# Tuning a nanobody against archaeal IF-5A, mutation by mutation

The target is translation initiation factor IF-5A from Archaea, or possibly one domain of it. The site is a surface of beta strands and adjoining loops, with a mix of hydrophobic, polar and acidic side chains.

Target sequence: MPGTTRVEVRTLKVGRYVALDDNAYKILGMSKSKPGKHGGAKARIELEDIFTGQKKSHVSPVTDSINVPMIEKGSAIITHIDGGEVHAMDNKTYETLILPLDGMSLEAGGEILWMEAMGRYKIIRDH

Starting nanobody: QVQLQESGGGLVQAGGSLRLSCAASGNIEQIPVMGWYRQAPGKEREFVAAINHFGITNYADSVKGRFTISRDNAKNTVYLQMNSLKPEDTAVYYCASLTVGYWGQGTQVTVSS

Computed backbone of the complex, before any changes:
Amino acid sequence: MPGTTRVEVRTLKVGRYVALDDNAYKILGMSKSKPGKHGGAKARIELEDIFTGQKKSHVSPVTDSINVPMIEKGSAIITHIDGGEVHAMDNKTYETLILPLDGMSLEAGGEILWMEAMGRYKIIRDH
Amino acid sequence: QVQLQESGGGLVQAGGSLRLSCAASGNIEQIPVMGWYRQAPGKEREFVAAINHFGITNYADSVKGRFTISRDNAKNTVYLQMNSLKPEDTAVYYCASLTVGYWGQGTQVTVSS
Repeated sequence: MPGTTRVEVRTLKVGRYVALDDNAYKILGMSKSKPGKHGGAKARIELEDIFTGQKKSHVSPVTDSINVPMIEKGSAIITHIDGGEVHAMDNKTYETLILPLDGMSLEAGGEILWMEAMGRYKIIRDH
Repeated sequence: QVQLQESGGGLVQAGGSLRLSCAASGNIEQIPVMGWYRQAPGKEREFVAAINHFGITNYADSVKGRFTISRDNAKNTVYLQMNSLKPEDTAVYYCASLTVGYWGQGTQVTVSS
């Protein structure tokens, strides 16, 4: 899966990320259980899609591997907003970025913080 | 603190050219993004072009291929070269320092058919 690395499930922590089915998720919660006297420990992982906000649970043995997305963050200057899209010039790479407005009140000249995972961009709302 | 003053507007026939200048009263080297915006009568202000401090540009689709933004940091000046002008380019053109939110007073461009 492009833009990801593999780790063991046992190393995951709340606030970190996983990639499942080409989607990036933030870990909201974890619990571990051993379902029987001879079964291996399993983790139940509560997830939120970074881009859609959709929540789900994922259960996996703690010894299994899972994909973790490579997360990039940066800042950019808004040049204009068009049709629900924010156009911005990245402060480090000089690329023009297009990011969803997502109902935010933004203006040309404003500075945004952004994150990217697996080819998708969003503006970080709590920055 | 930067003050911006546009010049170079005027009346021109369709198909003609104009070059707008934006003189800054402060050092623009530290201003990462400068831009041009325009406002026609009865319309909202719209984006025309932007340039960052490394010379990378972005243009509105309606002017792409006809307008060129450039920046001369030694002269503290941003330019907008406008070629192949059309009547719909008629507007007041504003220079802006996007990162600090300063705007010029505007210069009128009128393109006659």

Residues are numbered sequentially along each chain, not by an antibody scheme. Nothing here is measured in a lab: both the structures and the effects of mutations are computed predictions.

At the start, the nanobody's framework residues Tyr37 and Phe47 lie against the target strand carrying Thr79 and His80, with Tyr37 hydrogen bonding to the Thr79 backbone. The binding loops CDR1, CDR2 and CDR3 reach the target's Ile77, Met89, Tyr94 and Gly109. Each variant is built on the best design so far, called the working design, and compared with it. Mutations always refer to the nanobody.

## 1. Asn52Ile

Asn52, in CDR2, rests against the target's Met89. With isoleucine here, predicted binding is reduced, and the mutation is dropped. The complex cannot be modelled reliably, so the new contacts are unknown. A hydrophobic partner for methionine seems reasonable, but the branched side chain may not fit.

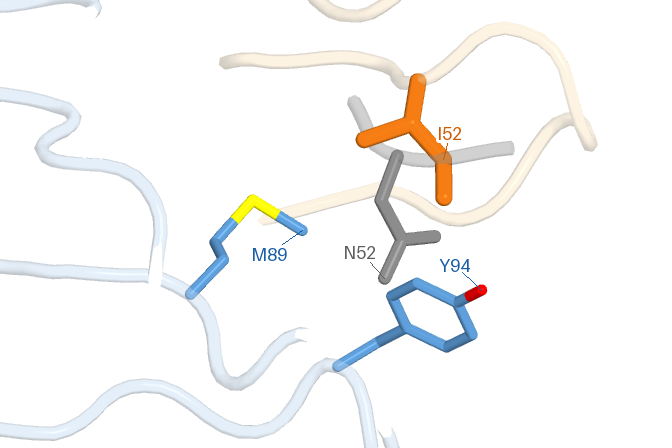
Asn52Ile near Met89 and Tyr94, with the old side chain in gray, the new one in orange and target residues in blue. The close-ups each come from a single predicted structure, whose polar contacts are dashed; some don't hold up in repeat predictions, and the text doesn't count them.

## 2. Val33Gln

Val33, in CDR1, makes a hydrophobic contact with the target's Ile77. Glutamine reduces predicted binding and is not kept. No dependable binding arrangement emerges, though a polar amide is plausibly a poor match for this nonpolar spot.

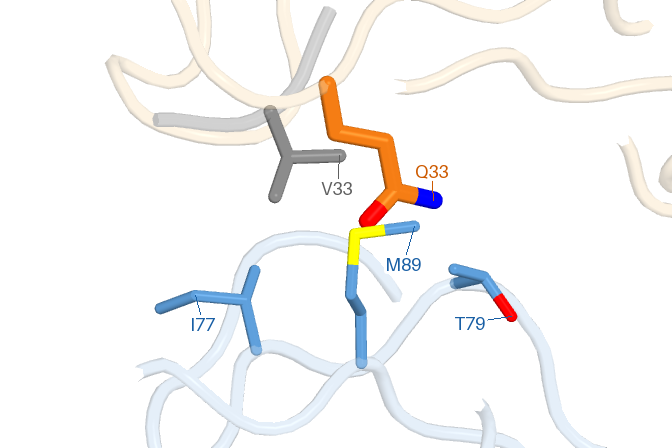
Val33Gln beside target residues Ile77, Thr79 and Met89.

## 3. Val33Ile

The same valine, next to the target's Ile77, now grows by one carbon. Predicted binding is essentially unchanged, so valine stays. Ile33 keeps the Ile77 contact and also reaches Met89. Preserving the branched, hydrophobic character appears to be enough, and the extra contact brings no evident gain.

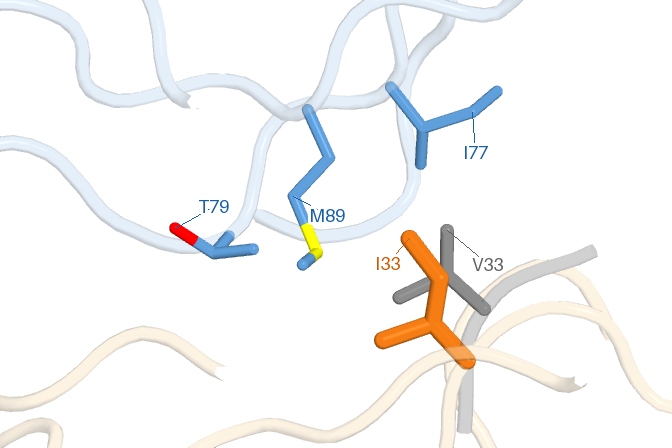
Val33Ile with the target's Ile77, Thr79 and Met89.

## 4. Asn52Ser

Here the asparagine touching the target's Met89 gives way to a smaller polar residue. Predicted binding improves, and Ser52 enters the working design.

Ser52 lies against the target's Tyr94, as the nanobody's Pro32 and Val33 now do, while its Asn58 gains a hydrogen bond to the target's Thr96. Val33 leaves Ile77, and the nanobody's Ala50 leaves Thr79. A smaller residue probably lets the loops settle around Tyr94.

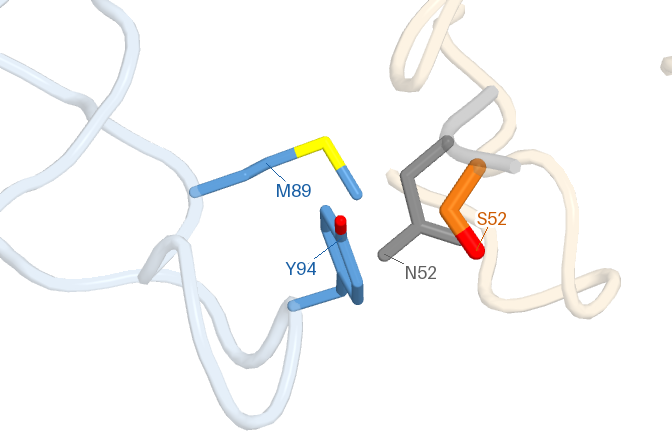
Asn52Ser near the target's Met89 and Tyr94.

## 5. Asn58Glu

Asn58, in CDR2, touches and hydrogen bonds to the target's Thr96. Glutamate brings another improvement in predicted binding and is carried forward. Glu58 still contacts Thr96, but now also meets the target's Thr79 and hydrogen bonds to it. The longer side chain likely helps by bringing a good hydrogen bond acceptor within reach of another strand.

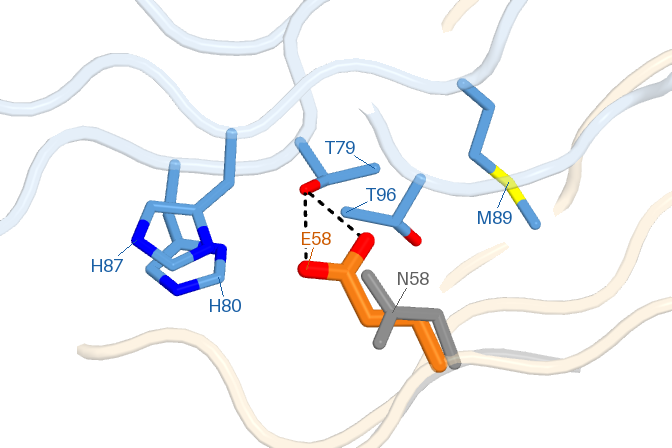
Asn58Glu among target residues Thr79, His80, His87, Met89 and Thr96.

## 6. Pro32Lys + Gly101Lys

Pro32, in CDR1, only grazes the target's Tyr94, and Gly101, in CDR3, has no consistent contact. Together the lysines improve predicted binding, and both join the working design.

Lys32 still just brushes Tyr94, whereas Lys101 lies against the target's Glu107 and Gly109 and forms a salt bridge with Glu107. Elsewhere, the nanobody's Glu58 gains a hydrogen bond to His87 and its Trp103 meets Ala108, while Glu58 loses its packing against Thr79 and its Thr99 leaves Ile77. The charge pair is an appealing explanation, but neither mutation is tested alone.

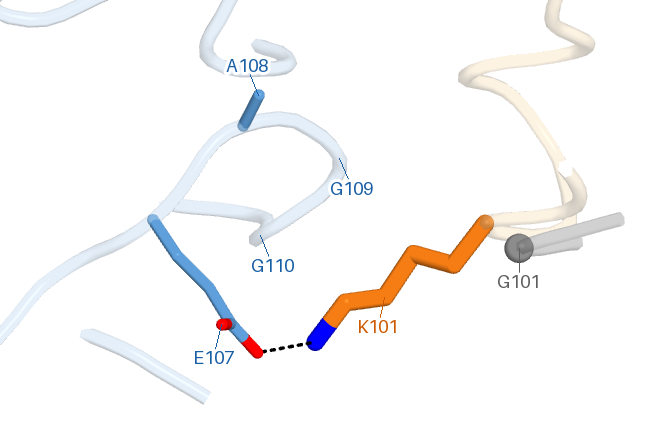
Gly101Lys beside the target's Glu107, Ala108, Gly109 and Gly110.

## 7. Lys32Ile + Val33Trp

In CDR1, Lys32 skims the target's Tyr94, and Val33 now sits against Met89 and Tyr94. Predicted binding is sharply reduced by the pair, and both are discarded. The modelled complex is too uncertain to read. Tryptophan may overfill the valine's space, but its effect cannot be separated from that of Ile32.

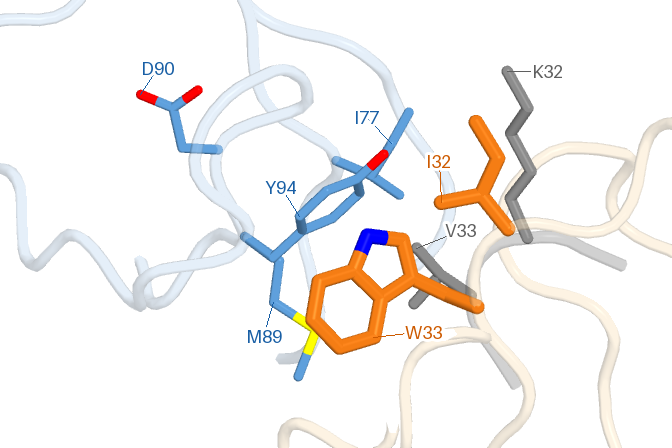
Lys32Ile + Val33Trp near target residues Ile77, Met89, Asp90 and Tyr94.

## 8. Ile56Arg

Ile56, in CDR2, lies along the target's Tyr94 and Glu95. Arginine leaves predicted binding about the same and is not adopted. Arg56 keeps both contacts and adds a salt bridge with Glu95. A charge pair exposed to water often repays little more than the cost of displacing that water, which may be the case here.

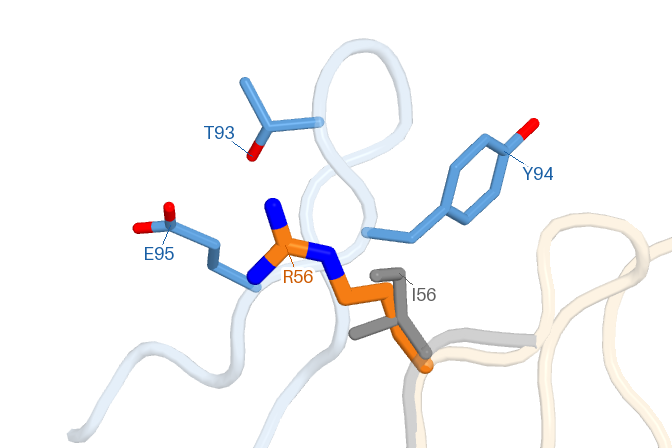
Ile56Arg with the target's Thr93, Tyr94 and Glu95.

## 9. Ser52Leu

Ser52 sits against the ring of the target's Tyr94. Leucine reduces predicted binding, so serine remains. Leu52 contacts Met89 instead, the nanobody's Val33 and Ile56 lose Tyr94, and its Phe47 loses Thr79. The added bulk seems to push neighbouring residues off the target.

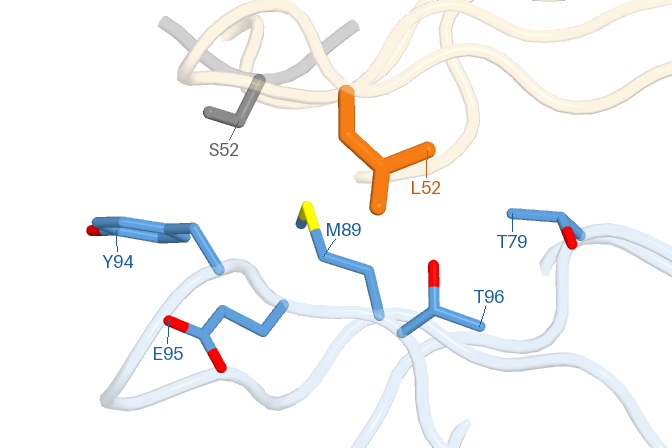
Ser52Leu among target residues Thr79, Met89, Tyr94, Glu95 and Thr96.

## 10. Leu98Asn + Lys101Tyr

Both positions are in CDR3. Leu98 covers the target's Thr79, Ala108 and Gly109, while Lys101 touches Gly109 and pairs with Glu107. The result is a large reduction in predicted binding, and neither mutation is kept. No trustworthy complex is obtained. The variant removes a hydrophobic side chain and a positive charge at once, so either could be responsible.

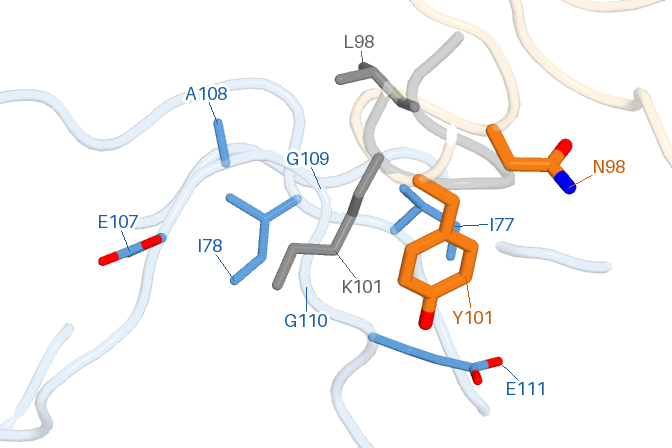
Leu98Asn + Lys101Tyr near the target's Ile77, Ile78 and the stretch from Glu107 to Glu111.

## 11. Ala50Tyr

Ala50, in CDR2, touches the target's Met89. With tyrosine, predicted binding is greatly reduced, and alanine is retained.

Tyr50 contacts Thr79 and Met89 and hydrogen bonds to the Thr96 side chain and the backbone of Tyr94 and Thr96. However, the nanobody's Glu58 loses its hydrogen bonds to Thr79 and His87, and its Leu98 loses Gly109. The ring probably wedges into the interface, making its own contacts at the expense of others.

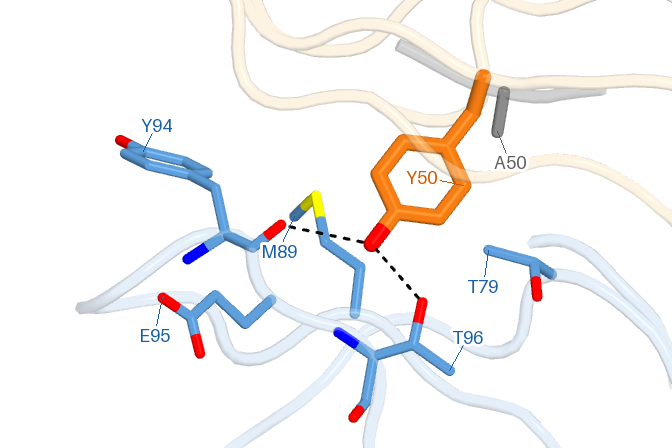
Ala50Tyr among the target's Thr79, Met89, Tyr94, Glu95 and Thr96.

## 12. Leu98Asn

This time only the leucine over the target's Thr79, Ala108 and Gly109 changes. Predicted binding is strongly reduced, so Leu98 stays. Asn98 merely brushes Ile77 and Gly109, the nanobody's Lys101 loses its salt bridge with Glu107, and its Trp103 leaves Ala108. Leucine appears to anchor this side of the interface. Its loss alone could account for variant 10, leaving the effect of Lys101Tyr unknown.

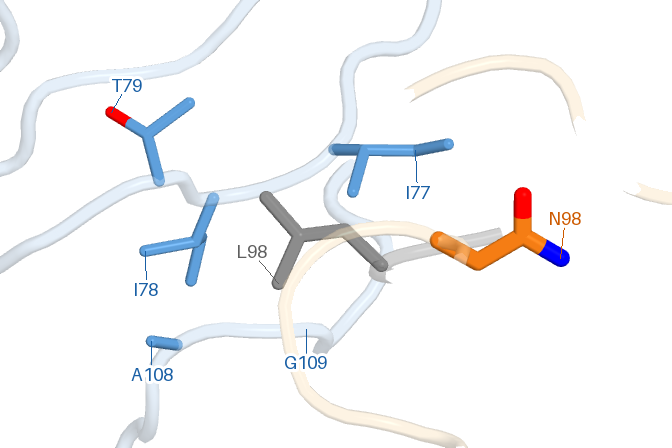
Leu98Asn beside target residues Ile77, Ile78, Thr79, Ala108 and Gly109.

## 13. Ser52Lys

The serine against the target's Tyr94 becomes long and positively charged. A steep reduction in predicted binding follows, and the variant is set aside. Lys52 touches Met89 and hydrogen bonds to Thr96, but the nanobody's Val33 loses Tyr94, Phe47 loses Thr79, and Lys101 no longer lies against Glu107. As with leucine, size is the likely problem, perhaps worsened by partly burying a charge.

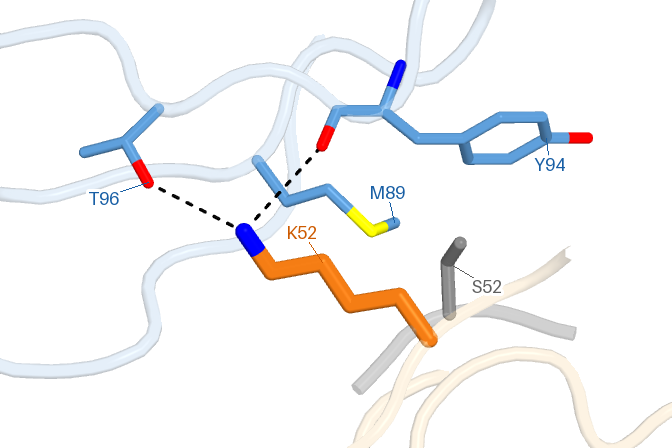
Ser52Lys near the target's Met89, Tyr94 and Thr96.

## 14. Val33Ser

Val33, nestled against the target's Met89 and Tyr94, is exchanged for a smaller, polar residue. This greatly reduces predicted binding and is rejected. Ser33 makes only faint contact with Met89, and the nanobody's Trp103 loses Ala108. Taken with glutamine and isoleucine, the result suggests that this position needs moderate hydrophobic bulk.

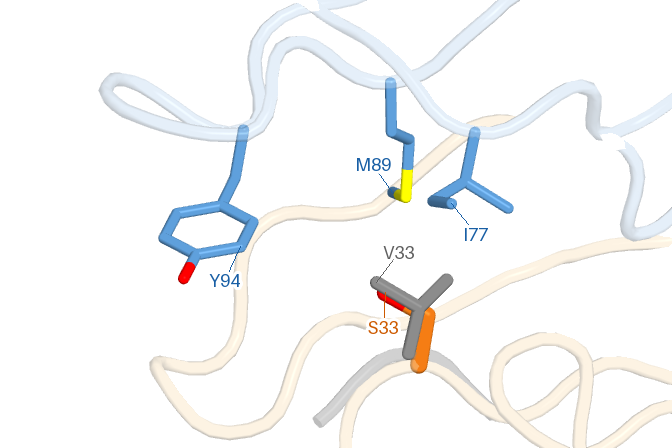
Val33Ser with target residues Ile77, Met89 and Tyr94.

## 15. Leu98Thr

Threonine, which is shorter and partly polar, replaces the leucine covering the target's Thr79, Ala108 and Gly109. Predicted binding is much reduced, and the working design keeps leucine. Thr98 only skims Ile77, Ile78 and Gly109, and the nanobody's Trp103 again leaves Ala108. Like asparagine, threonine probably lacks the nonpolar reach to fill this patch.

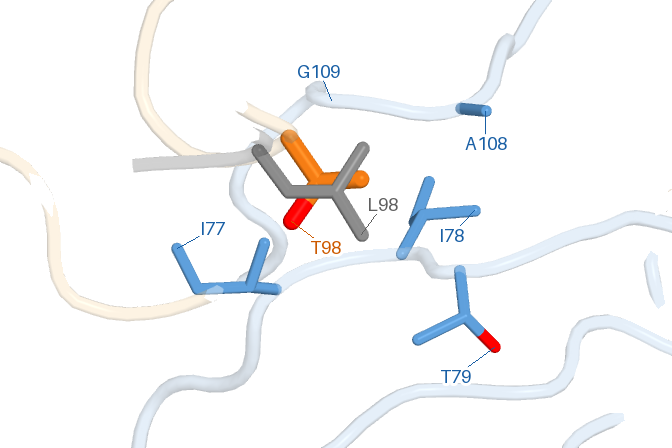
Leu98Thr beside the target's Ile77, Ile78, Thr79, Ala108 and Gly109.

## 16. Ile31Phe + Ile56Arg

Ile31, in CDR1, has no lasting contact with the target, while Ile56 lies along its Tyr94 and Glu95. Predicted binding hardly changes, and neither mutation is carried forward. Phe31 also stays clear of the target, and Arg56 repeats its salt bridge with Glu95. An aromatic ring presumably adds little when it has nothing to touch.

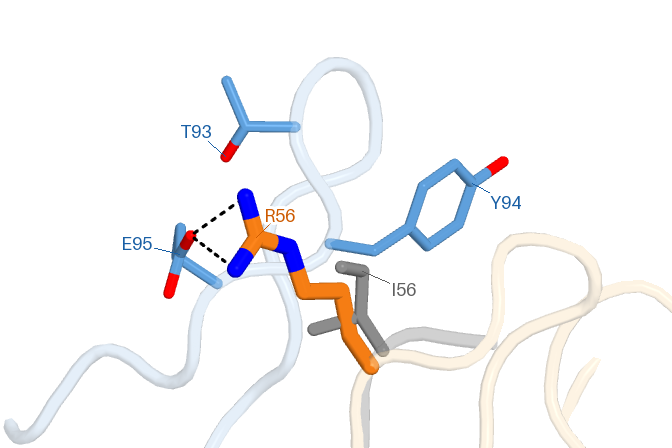
Ile56Arg near target residues Thr93, Tyr94 and Glu95.

## 17. Ser52Ala + His53Phe

These CDR2 neighbours both touch the target's Tyr94. The pair leaves predicted binding effectively unchanged, so the working design stands. Ala52 keeps the Tyr94 contact, Phe53 makes no consistent contact, and the nanobody's Val33 loses Met89. Unless the mutations offset each other, small size seems to matter more at position 52 than serine's hydroxyl.

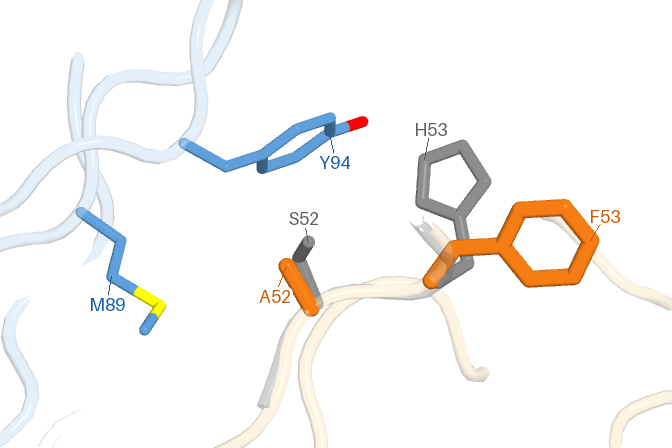
Ser52Ala + His53Phe beside the target's Met89 and Tyr94.

## 18. Ile56Pro

Proline takes the place of the isoleucine along the target's Tyr94 and Glu95. There is no clear change in predicted binding, and isoleucine stays. Pro56 keeps Tyr94 but loses Glu95. Since isoleucine, arginine and proline fare alike, contact with Glu95 appears dispensable.

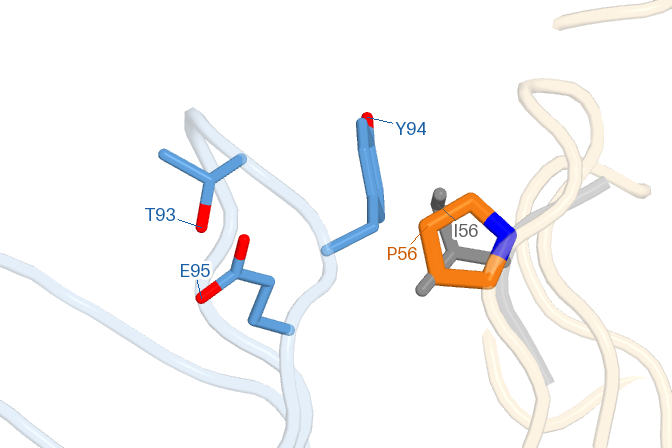
Ile56Pro with the target's Thr93, Tyr94 and Glu95.

## What this target wants from a binder

The best design is variant 6, carrying Pro32Lys + Asn52Ser + Asn58Glu + Gly101Lys. Its predicted binding is greatly improved over the start, although the modelled interface is only moderately confident.

Final nanobody: QVQLQESGGGLVQAGGSLRLSCAASGNIEQIKVMGWYRQAPGKEREFVAAISHFGITEYADSVKGRFTISRDNAKNTVYLQMNSLKPEDTAVYYCASLTVKYWGQGTQVTVSS

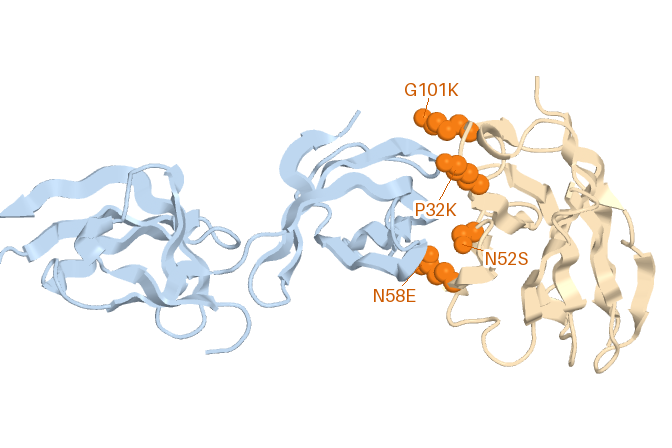
The final complex, with the target in pale blue, the nanobody in pale orange and the side chains that differ from the start as orange spheres.

The predictions favor hydrophobic side chains of moderate size at two nanobody positions: leucine at 98, over the target's Thr79, Ala108 and Gly109, and valine at 33, against Met89 and Tyr94. Isoleucine also serves at 33 in the starting design. Nearby, they favor small residues: alanine at 50, and serine or possibly alanine at 52, which seems to leave room for the loops to close around the target's Tyr94.

Around this core, they favor glutamate at 58, hydrogen bonding to the target's Thr79, His87 and Thr96. Lysine at 101 complements the target's Glu107, though its benefit is seen only together with Lys32. The nanobody's Tyr37, Phe47, Phe54 and Trp103 also line the interface but are untested, while position 56 tolerates varied chemistry.

The changes to avoid, by these predictions, are polar residues at 33 or 98 and bulky ones at 50 or 52. A new hydrogen bond or salt bridge does not by itself improve predicted binding, least of all when the side chain making it displaces its neighbours.